# Variants of a minibinder against 4-carboxymuconolactone decarboxylase

The target is 4-carboxymuconolactone decarboxylase from the Terrabacteria group.

Target sequence: MDELRRKGLDKMNEVYGWEMPNIEGDAYFDLTVDHLFGTIWTRPGLSMRDRRLMTLTAVTAIGNRDLAEIQINAALLNGELTEAELKEMAVFLTHYLGFPLGSGLNGAVDTVVARRKKGAGEDKKGNVDDALKMHSGGKPD

Starting minibinder, 63 residues: SDTLTPAEVDAYFDRAMDLFNEHHDAKNAGASEEKLERIKQRAKDAMLDLFKKAPNGPRAYFQ

Co-folded model of the target and the binder:
Amino acid sequence: MDELRRKGLDKMNEVYGWEMPNIEGDAYFDLTVDHLFGTIWTRPGLSMRDRRLMTLTAVTAIGNRDLAEIQINAALLNGELTEAELKEMAVFLTHYLGFPLGSGLNGAVDTVVARRKKGAGEDKKGNVDDALKMHSGGKPD
Amino acid sequence: SDTLTPAEVDAYFDRAMDLFNEHHDAKNAGASEEKLERIKQRAKDAMLDLFKKAPNGPRAYFQ
């Protein structure tokens, strides 16, 4: 694996709290990992938190709740933002983007927080295998 | 070619995310290295399985 690809994957994994597989032969993956994460997210001058706030604002303005949930999960996981700070962000951005987009962010925060509490299992020190079974089979109406 | 429905892509992605979050929580709780390795490997396998089954499905999720 070349140095730029490794640098991009390392940064992407840090940003999202994941371990992404290396995918070969995909130009969009090359642009995302090698350039966006390898050369842009790695620039000095802005903190991870600064870039998170900017990115979360941008995806909220687009109205893409799935992307917002990914960013919210990462912010909470990395300790960049608290639930309270994310809720303040929703209040603030509603007054620049309007209630339809701002309520999307507010709902995404609630969804991610609820999911993390369910998975955290303070009283469920936890059988990961059971969690996998429940998740893959557990979607009644 | 993708073989998963959009709902199945979401479920597979959520499973991988839950496992990565579980690994992080277990690390903060002081879990053994053996437990941490098992959770992390399951999280990695879940992500790989998603990409094998629906390589175009999760592209929006990693930006």

All structures here are computed, and every effect on binding is a prediction that has not been checked by experiment.

## The binder's C-terminal loop

The first variant combines E22→K in the binder's helix 1 with F62→L in its C-terminal loop. Predicted binding is greatly reduced relative to the starting design, which remains the baseline. Binder E22 has no consistent partner, while F62 rests against target M12 and M20. The variant cannot be placed reliably on the target, so contacts cannot explain the loss or assign it to either mutation.

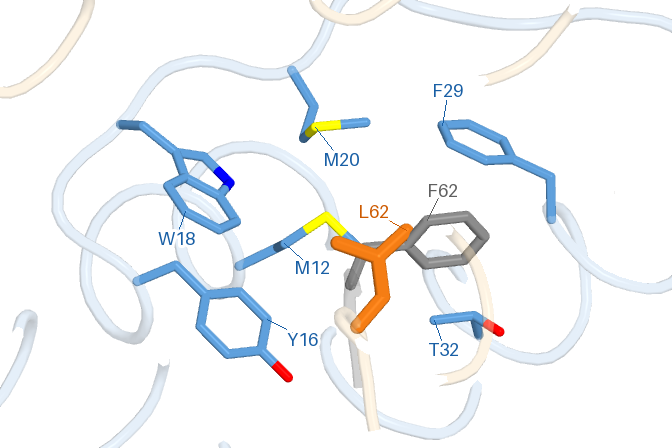
Binder F62→L, with the old side chain gray, the new one orange, and target residues including M12 and M20 blue. Here and below, any dashes link polar atoms that lie close in one sampled model; the text counts only contacts that most of the models share.

Pairing R15→L with F62→I leaves predicted binding essentially unchanged. In helix 1, binder R15 only grazes target L132, whereas leucine lies against target V128. Isoleucine at 62 gives up the packing with target M12 and M20 for marginal contact with Y16 and T32, and binder Y61 leaves target D66 and I70. Gains and losses may offset each other, and neither mutation is kept.

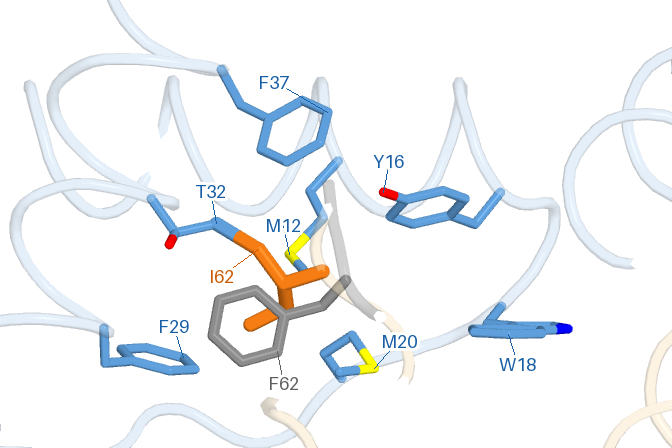
Binder F62→I among target residues including M12, Y16, M20 and T32.

Q63→Y is also level with the baseline by the score. The binder's last residue keeps its backbone hydrogen bond to target Y16 and adds one to Q71, while the tyrosine meets target Y28 and L36 and hydrogen-bonds to T32. However, the binder moves, breaking its D18 salt bridge to target R115 and its Y61 contacts with target D66 and I70. This looks like an even trade, and Q63 stays.

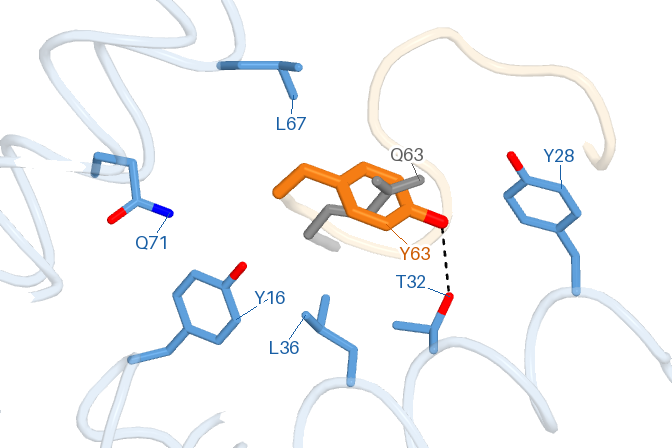
Binder Q63→Y with target Y16, Y28, T32, L36, L67 and Q71.

With F62→Y alone, the design is expected to be a much weaker binder, and the mutation is dropped. Phenylalanine sits against target M12 and M20, but the tyrosine variant has no dependable bound arrangement. The only chemical difference is a hydroxyl, so one plausible inference is that this methionine-lined patch accommodates a polar tip poorly.

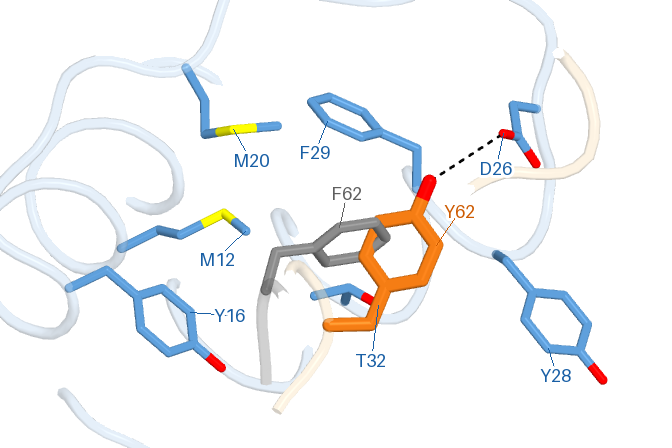
Binder F62→Y near target residues including M12, Y16, M20 and F29.

## Helices 1 and 3 and the surfaces they face

F13→L makes little difference to predicted binding. The binder's phenylalanine in helix 1 spans target W18 and I70, while leucine reaches only I70. Elsewhere, binder E22 gains a contact with target K124. A smaller hydrophobic side chain seems adequate here, but it brings no advantage and the baseline keeps F13.

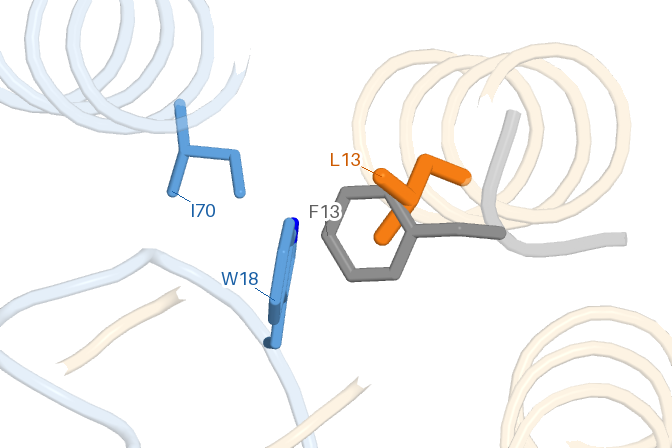
Binder F13→L beside target W18 and I70.

The next variant carries D10→K and P58→F, and the modelled interaction gets stronger. In helix 1, binder D10 puts a negative charge near target D66; lysine instead lies along D66 and forms a salt bridge with target E69. In helix 3, binder P58 has no lasting contact, whereas phenylalanine reaches the hydrophobic group of target M20, I23 and F29.

The binder also resettles, bringing its A16 against target W18, its K44 against target M20, and its N21 into a hydrogen bond with target R116. Both the charge match and the new nonpolar packing could contribute, and this variant does not separate them. Both mutations enter the baseline.

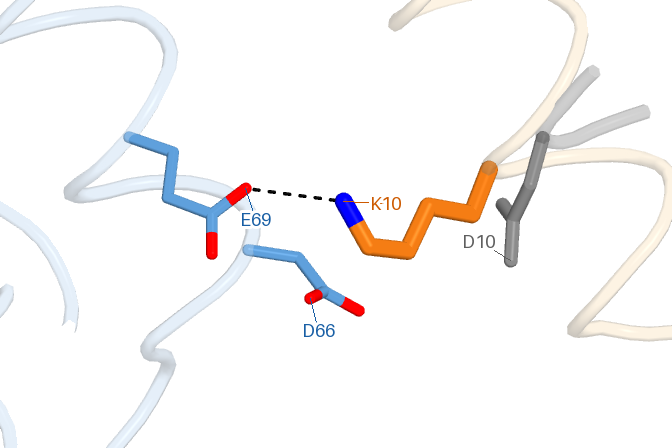
Binder D10→K with target D66 and E69.

Against this new baseline, R59→V leaves predicted binding about the same and is not adopted. Binder R59 pairs with target D26 and leans on Y28; valine keeps only the Y28 contact. The binder's position changes, and the contacts just gained by its A16, N21 and K44 disappear. Neither they nor the salt bridge appear essential.

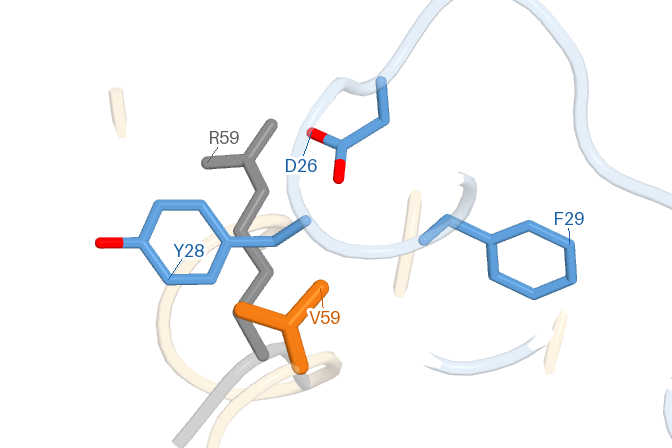
Binder R59→V with target D26, Y28 and F29.

K10→E together with F20→Y is inferior by the score, so the baseline stands. Glutamate at binder position 10 loses the salt bridge to target E69 and returns a negative charge to the vicinity of D66. Tyrosine at 20 keeps target W18 and E19, loses G17, and adds a hydrogen bond to the E19 backbone. Charge repulsion is a reasonable suspect, though the tyrosine may share responsibility.

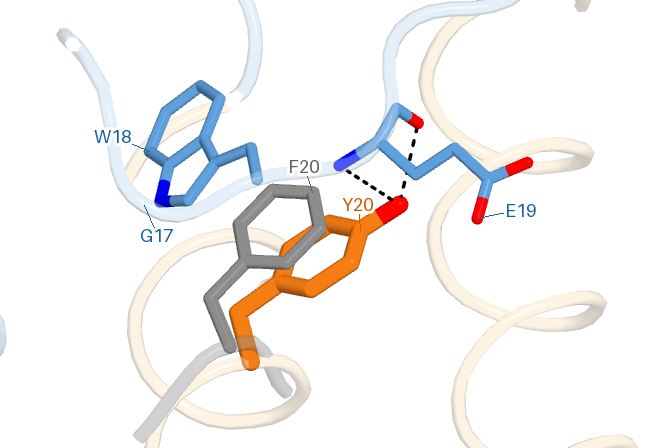
Binder F20→Y with target G17, W18 and E19.

With D18→L, the modelled interaction gets weaker. Binder D18 forms a salt bridge with target R115, and leucine can only lie against that arginine. The binder repositions, its Y12 gaining target L132 and its A16 losing target W18. Nonpolar contact seems a poor substitute for this charge pair, and D18 is retained.

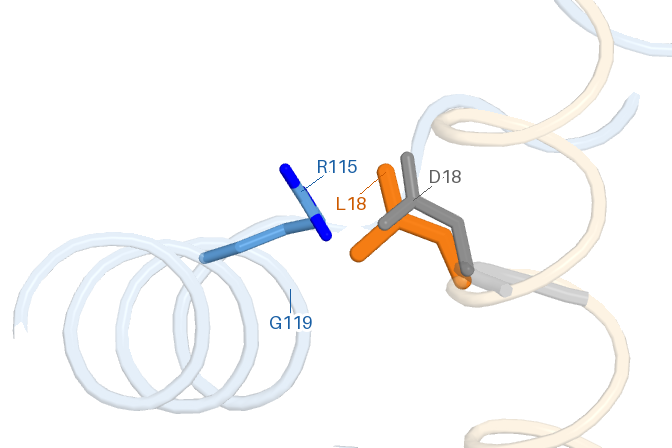
Binder D18→L with target R115 and G119.

Combining H24→I and F58→V reduces predicted binding, and neither is carried forward. Binder position 24 touches target L77 as either histidine or isoleucine. Valine at 58, however, no longer engages target M20, I23 and F29, and the binder sits differently. The shorter reach of valine is the more visible explanation, although the pair leaves this unproven.

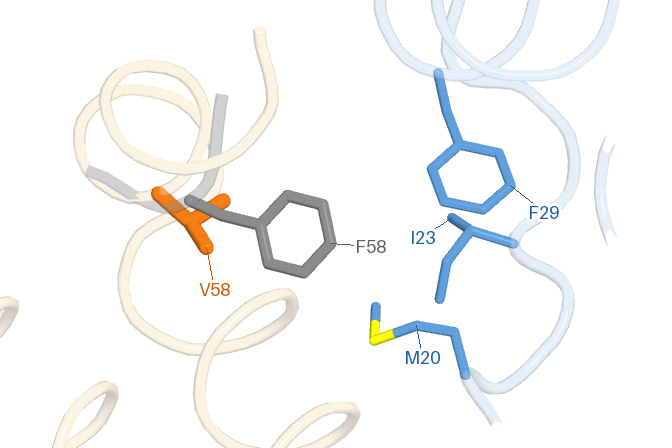
Binder F58→V with target M20, I23 and F29.

## Around target W18 and N73

The variant with F13→D and M47→L is expected to be a weaker binder and is set aside. Aspartate at binder position 13 loses target W18 and remains against I70. In helix 2, leucine at 47 preserves the methionine's contacts with target M20 and P21. Placing a carboxylate on a hydrophobic surface probably carries a desolvation cost, but an effect of the leucine cannot be excluded.

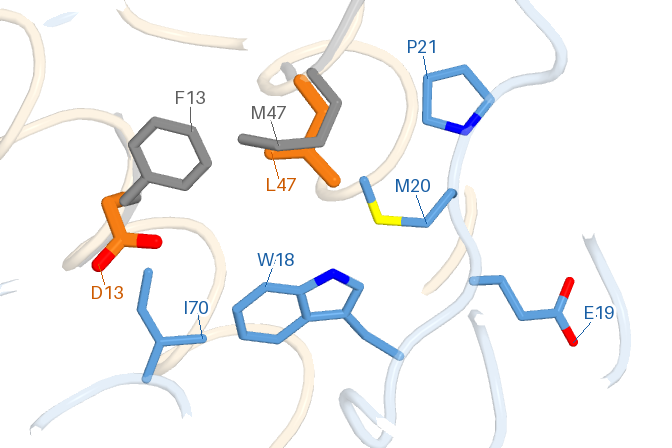
Binder M47→L and F13→D with target W18, E19, M20, P21 and I70.

M17→L with M47→H is inferior to the baseline by the score, and both methionines stay. Binder M17 lies against target I70 and N73, while leucine contacts W18 instead as the binder moves. Histidine at 47 keeps target M20 and P21 and adds W18. The cost may come from leaving the target helix or from setting a more polar ring among nonpolar residues; the contacts do not say which.

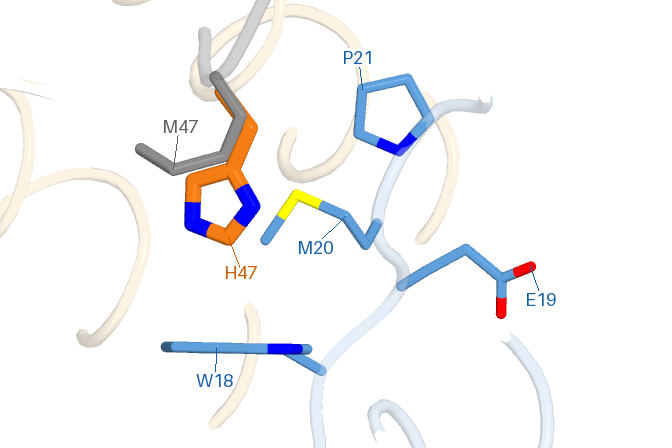
Binder M47→H with target W18, E19, M20 and P21.

When N21→Y accompanies F58→I, the modelled interaction gets much weaker, and the pair is discarded. Binder N21 hydrogen-bonds to target N73 and R116; tyrosine keeps the N73 bond and presses against N73, L77 and R116. Isoleucine at 58, like valine, fails to hold target M20, I23 and F29. In the altered arrangement, binder M17 also loses target N73, and binder K40 loses its packing with target E19. Added bulk at 21 and lost reach at 58 could both matter.

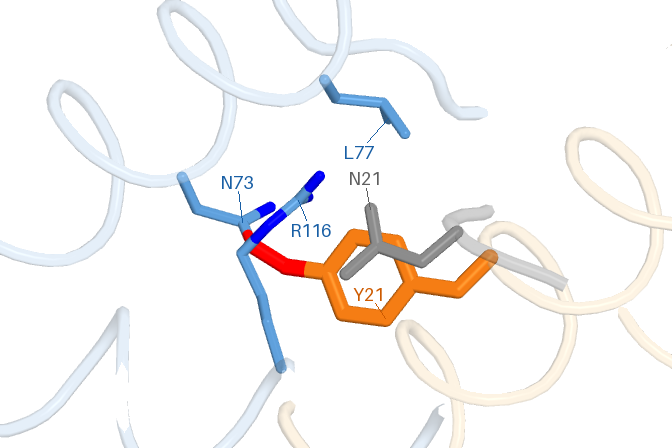
Binder N21→Y with target N73, L77 and R116.

For M17→K plus F20→L, predicted binding is reduced. Lysine at binder position 17 keeps target N73 and gains a salt bridge to E69, but gives up I70. Leucine at 20 keeps target G17 and exchanges W18 and E19 for L77. The displaced binder also forms a salt bridge from its R42 to target D129. The new charge pairs apparently do not make up for the altered packing, and neither mutation is kept.

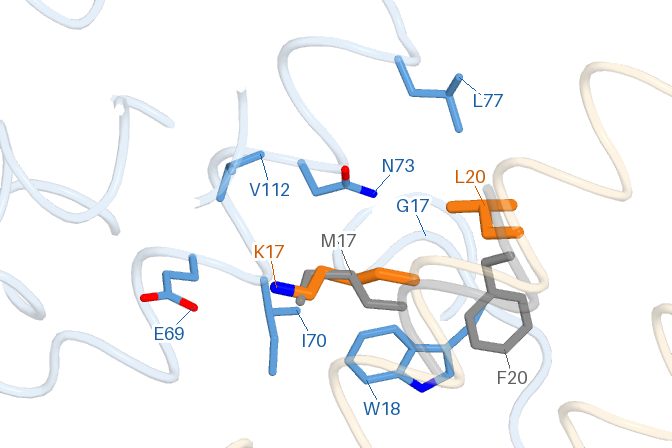
Binder F20→L and M17→K among target residues including G17, W18, E69, I70, N73 and L77.

M17→R with N21→D comes out about even with the baseline by the score. Arginine at binder position 17 trades target I70 and N73 for W18 and the similarly charged R115. Aspartate at 21 loses the hydrogen bonds to target N73 and R116. As the binder moves, its K10 leaves target D66 and E69, while its L48 gains target I23 and its Q63 gains Y28 and F29. The contacts do not readily explain the neutral result, and the baseline is unchanged.

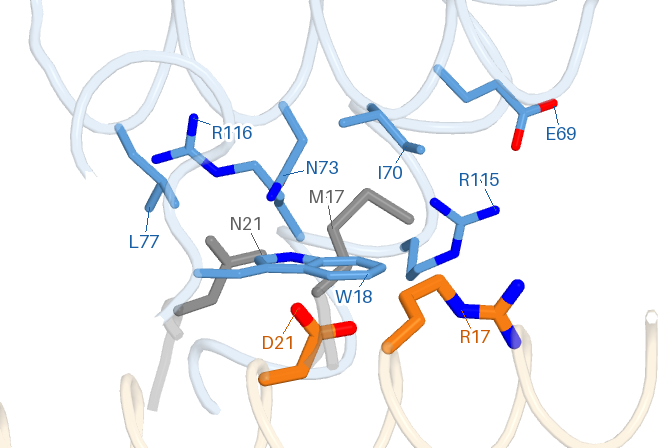
Binder M17→R and N21→D among target residues including W18, I70, N73, R115 and R116.

## The target loop from G17 to D26

F62→L, now on its own, has no appreciable effect on predicted binding and is not taken up. Binder F62 contacts target M12, Y16, W18 and M20; with some movement of the binder, leucine keeps these apart from Y16 and adds F29. This tolerance casts suspicion on E22→K in the first variant, although the baseline has changed since then and the comparison is indirect.

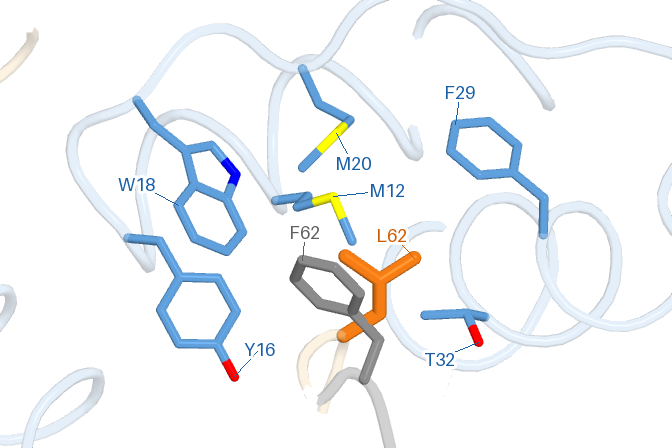
Binder F62→L with target M12, Y16, W18, M20, F29 and T32.

With F20→G in helix 1, predicted binding is greatly improved. Binder F20 covers target G17, W18 and E19, whereas glycine only brushes G17, W18 and L77. The binder settles into a different position, where its A43 meets target W18, its R15 meets V128 and its F62 meets Y28. It gives up the salt bridge from its K40 to target E19, along with the contacts of its K44 with target M20 and its F62 with target Y16.

Glycine has no side chain and usually destabilizes a helix, so the benefit is probably indirect. Removing the ring may make room for target W18 to fit between binder helices 1 and 2, room that tyrosine and leucine would not provide. G20 joins the baseline.

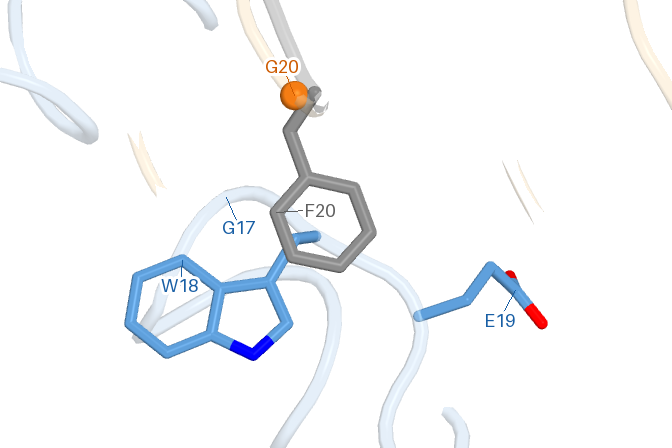
Binder F20→G with target G17, W18 and E19.

Adding R42→Q and F51→Y in helix 2 leaves the modelled interaction about as strong as before. Binder position 42 has no regular partner in either form. Tyrosine at 51 keeps the ring against target I23 and D26 and adds a hydrogen bond to D26, while binder R15 loses target V128. The new bond may do little more than replace one to water. Neither mutation is retained.

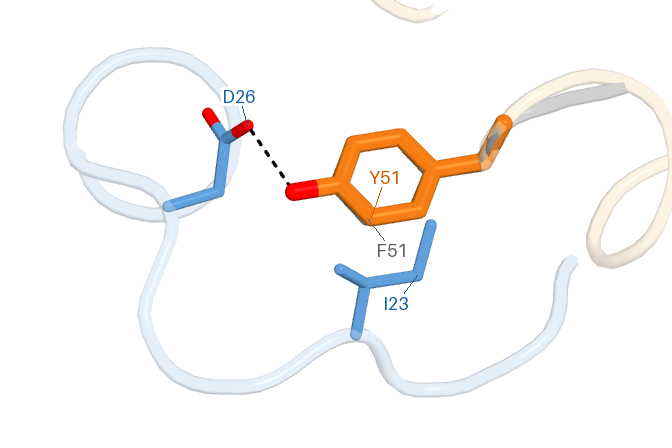
Binder F51→Y with target I23 and D26.

## Helix 1 near target D123

D25→N leaves predicted binding practically unchanged. Binder D25 has no persistent contact, and asparagine only skims target D123. Elsewhere, binder N21 gains target R116 and binder R15 loses target V128. The position seems too peripheral for its charge to matter much, and D25 stays.

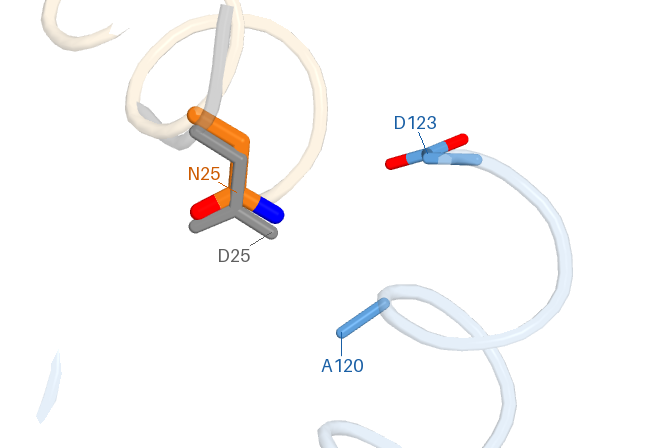
Binder D25→N with target A120 and D123.

## The whole interface

The best design overall carries D10→K, P58→F and F20→G, and is expected to be a much stronger binder than the start. Its interface is modelled with confidence.

Final sequence: SDTLTPAEVKAYFDRAMDLGNEHHDAKNAGASEEKLERIKQRAKDAMLDLFKKAPNGFRAYFQ

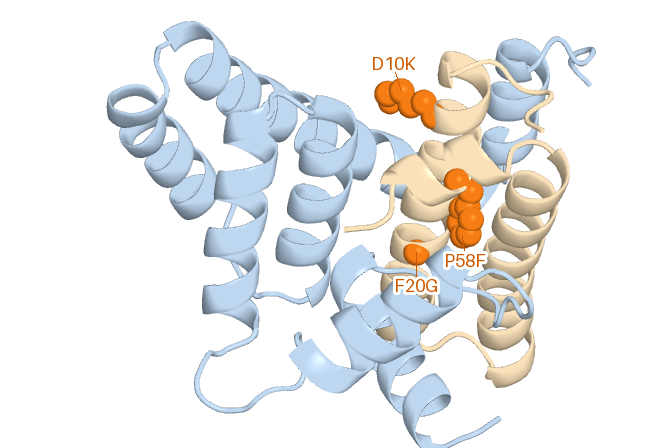
The whole final complex, with the target pale blue, the binder pale orange, and side chains that differ from the start as orange spheres.

The predictions favor a binder that surrounds the target's W18 loop with nonpolar residues while leaving it room. Binder F13, A16, M17, A43 and M47 gather around target W18, and M47, L48 and F51 continue along target M20, P21 and I23. Glycine at binder position 20 is the clearest preference isolated by a single mutation. Phenylalanine at 58 reaches target M20, I23 and F29, which valine and isoleucine do not, although this position always changes alongside another. Position 62 suits a hydrophobic side chain near target M12, and leucine is tolerated both there and at 13.

Around this core, the predictions favor complementary charges: lysine at binder position 10 facing target D66 and E69, on the evidence of paired mutations, and aspartate at 18 facing target R115. Binder N21 and R59 supply polar contacts to target N73 and D26, respectively, but appear replaceable.

The modelled results argue against a large side chain at binder position 20, tyrosine at 62 and leucine at 18. Less directly, they argue against acidic residues at 10 or 13 and β-branched residues at 58. An extra hydrogen bond or salt bridge does not reliably improve predicted binding, which seems to depend more on how well the binder's helices fit around the target's hydrophobic loop.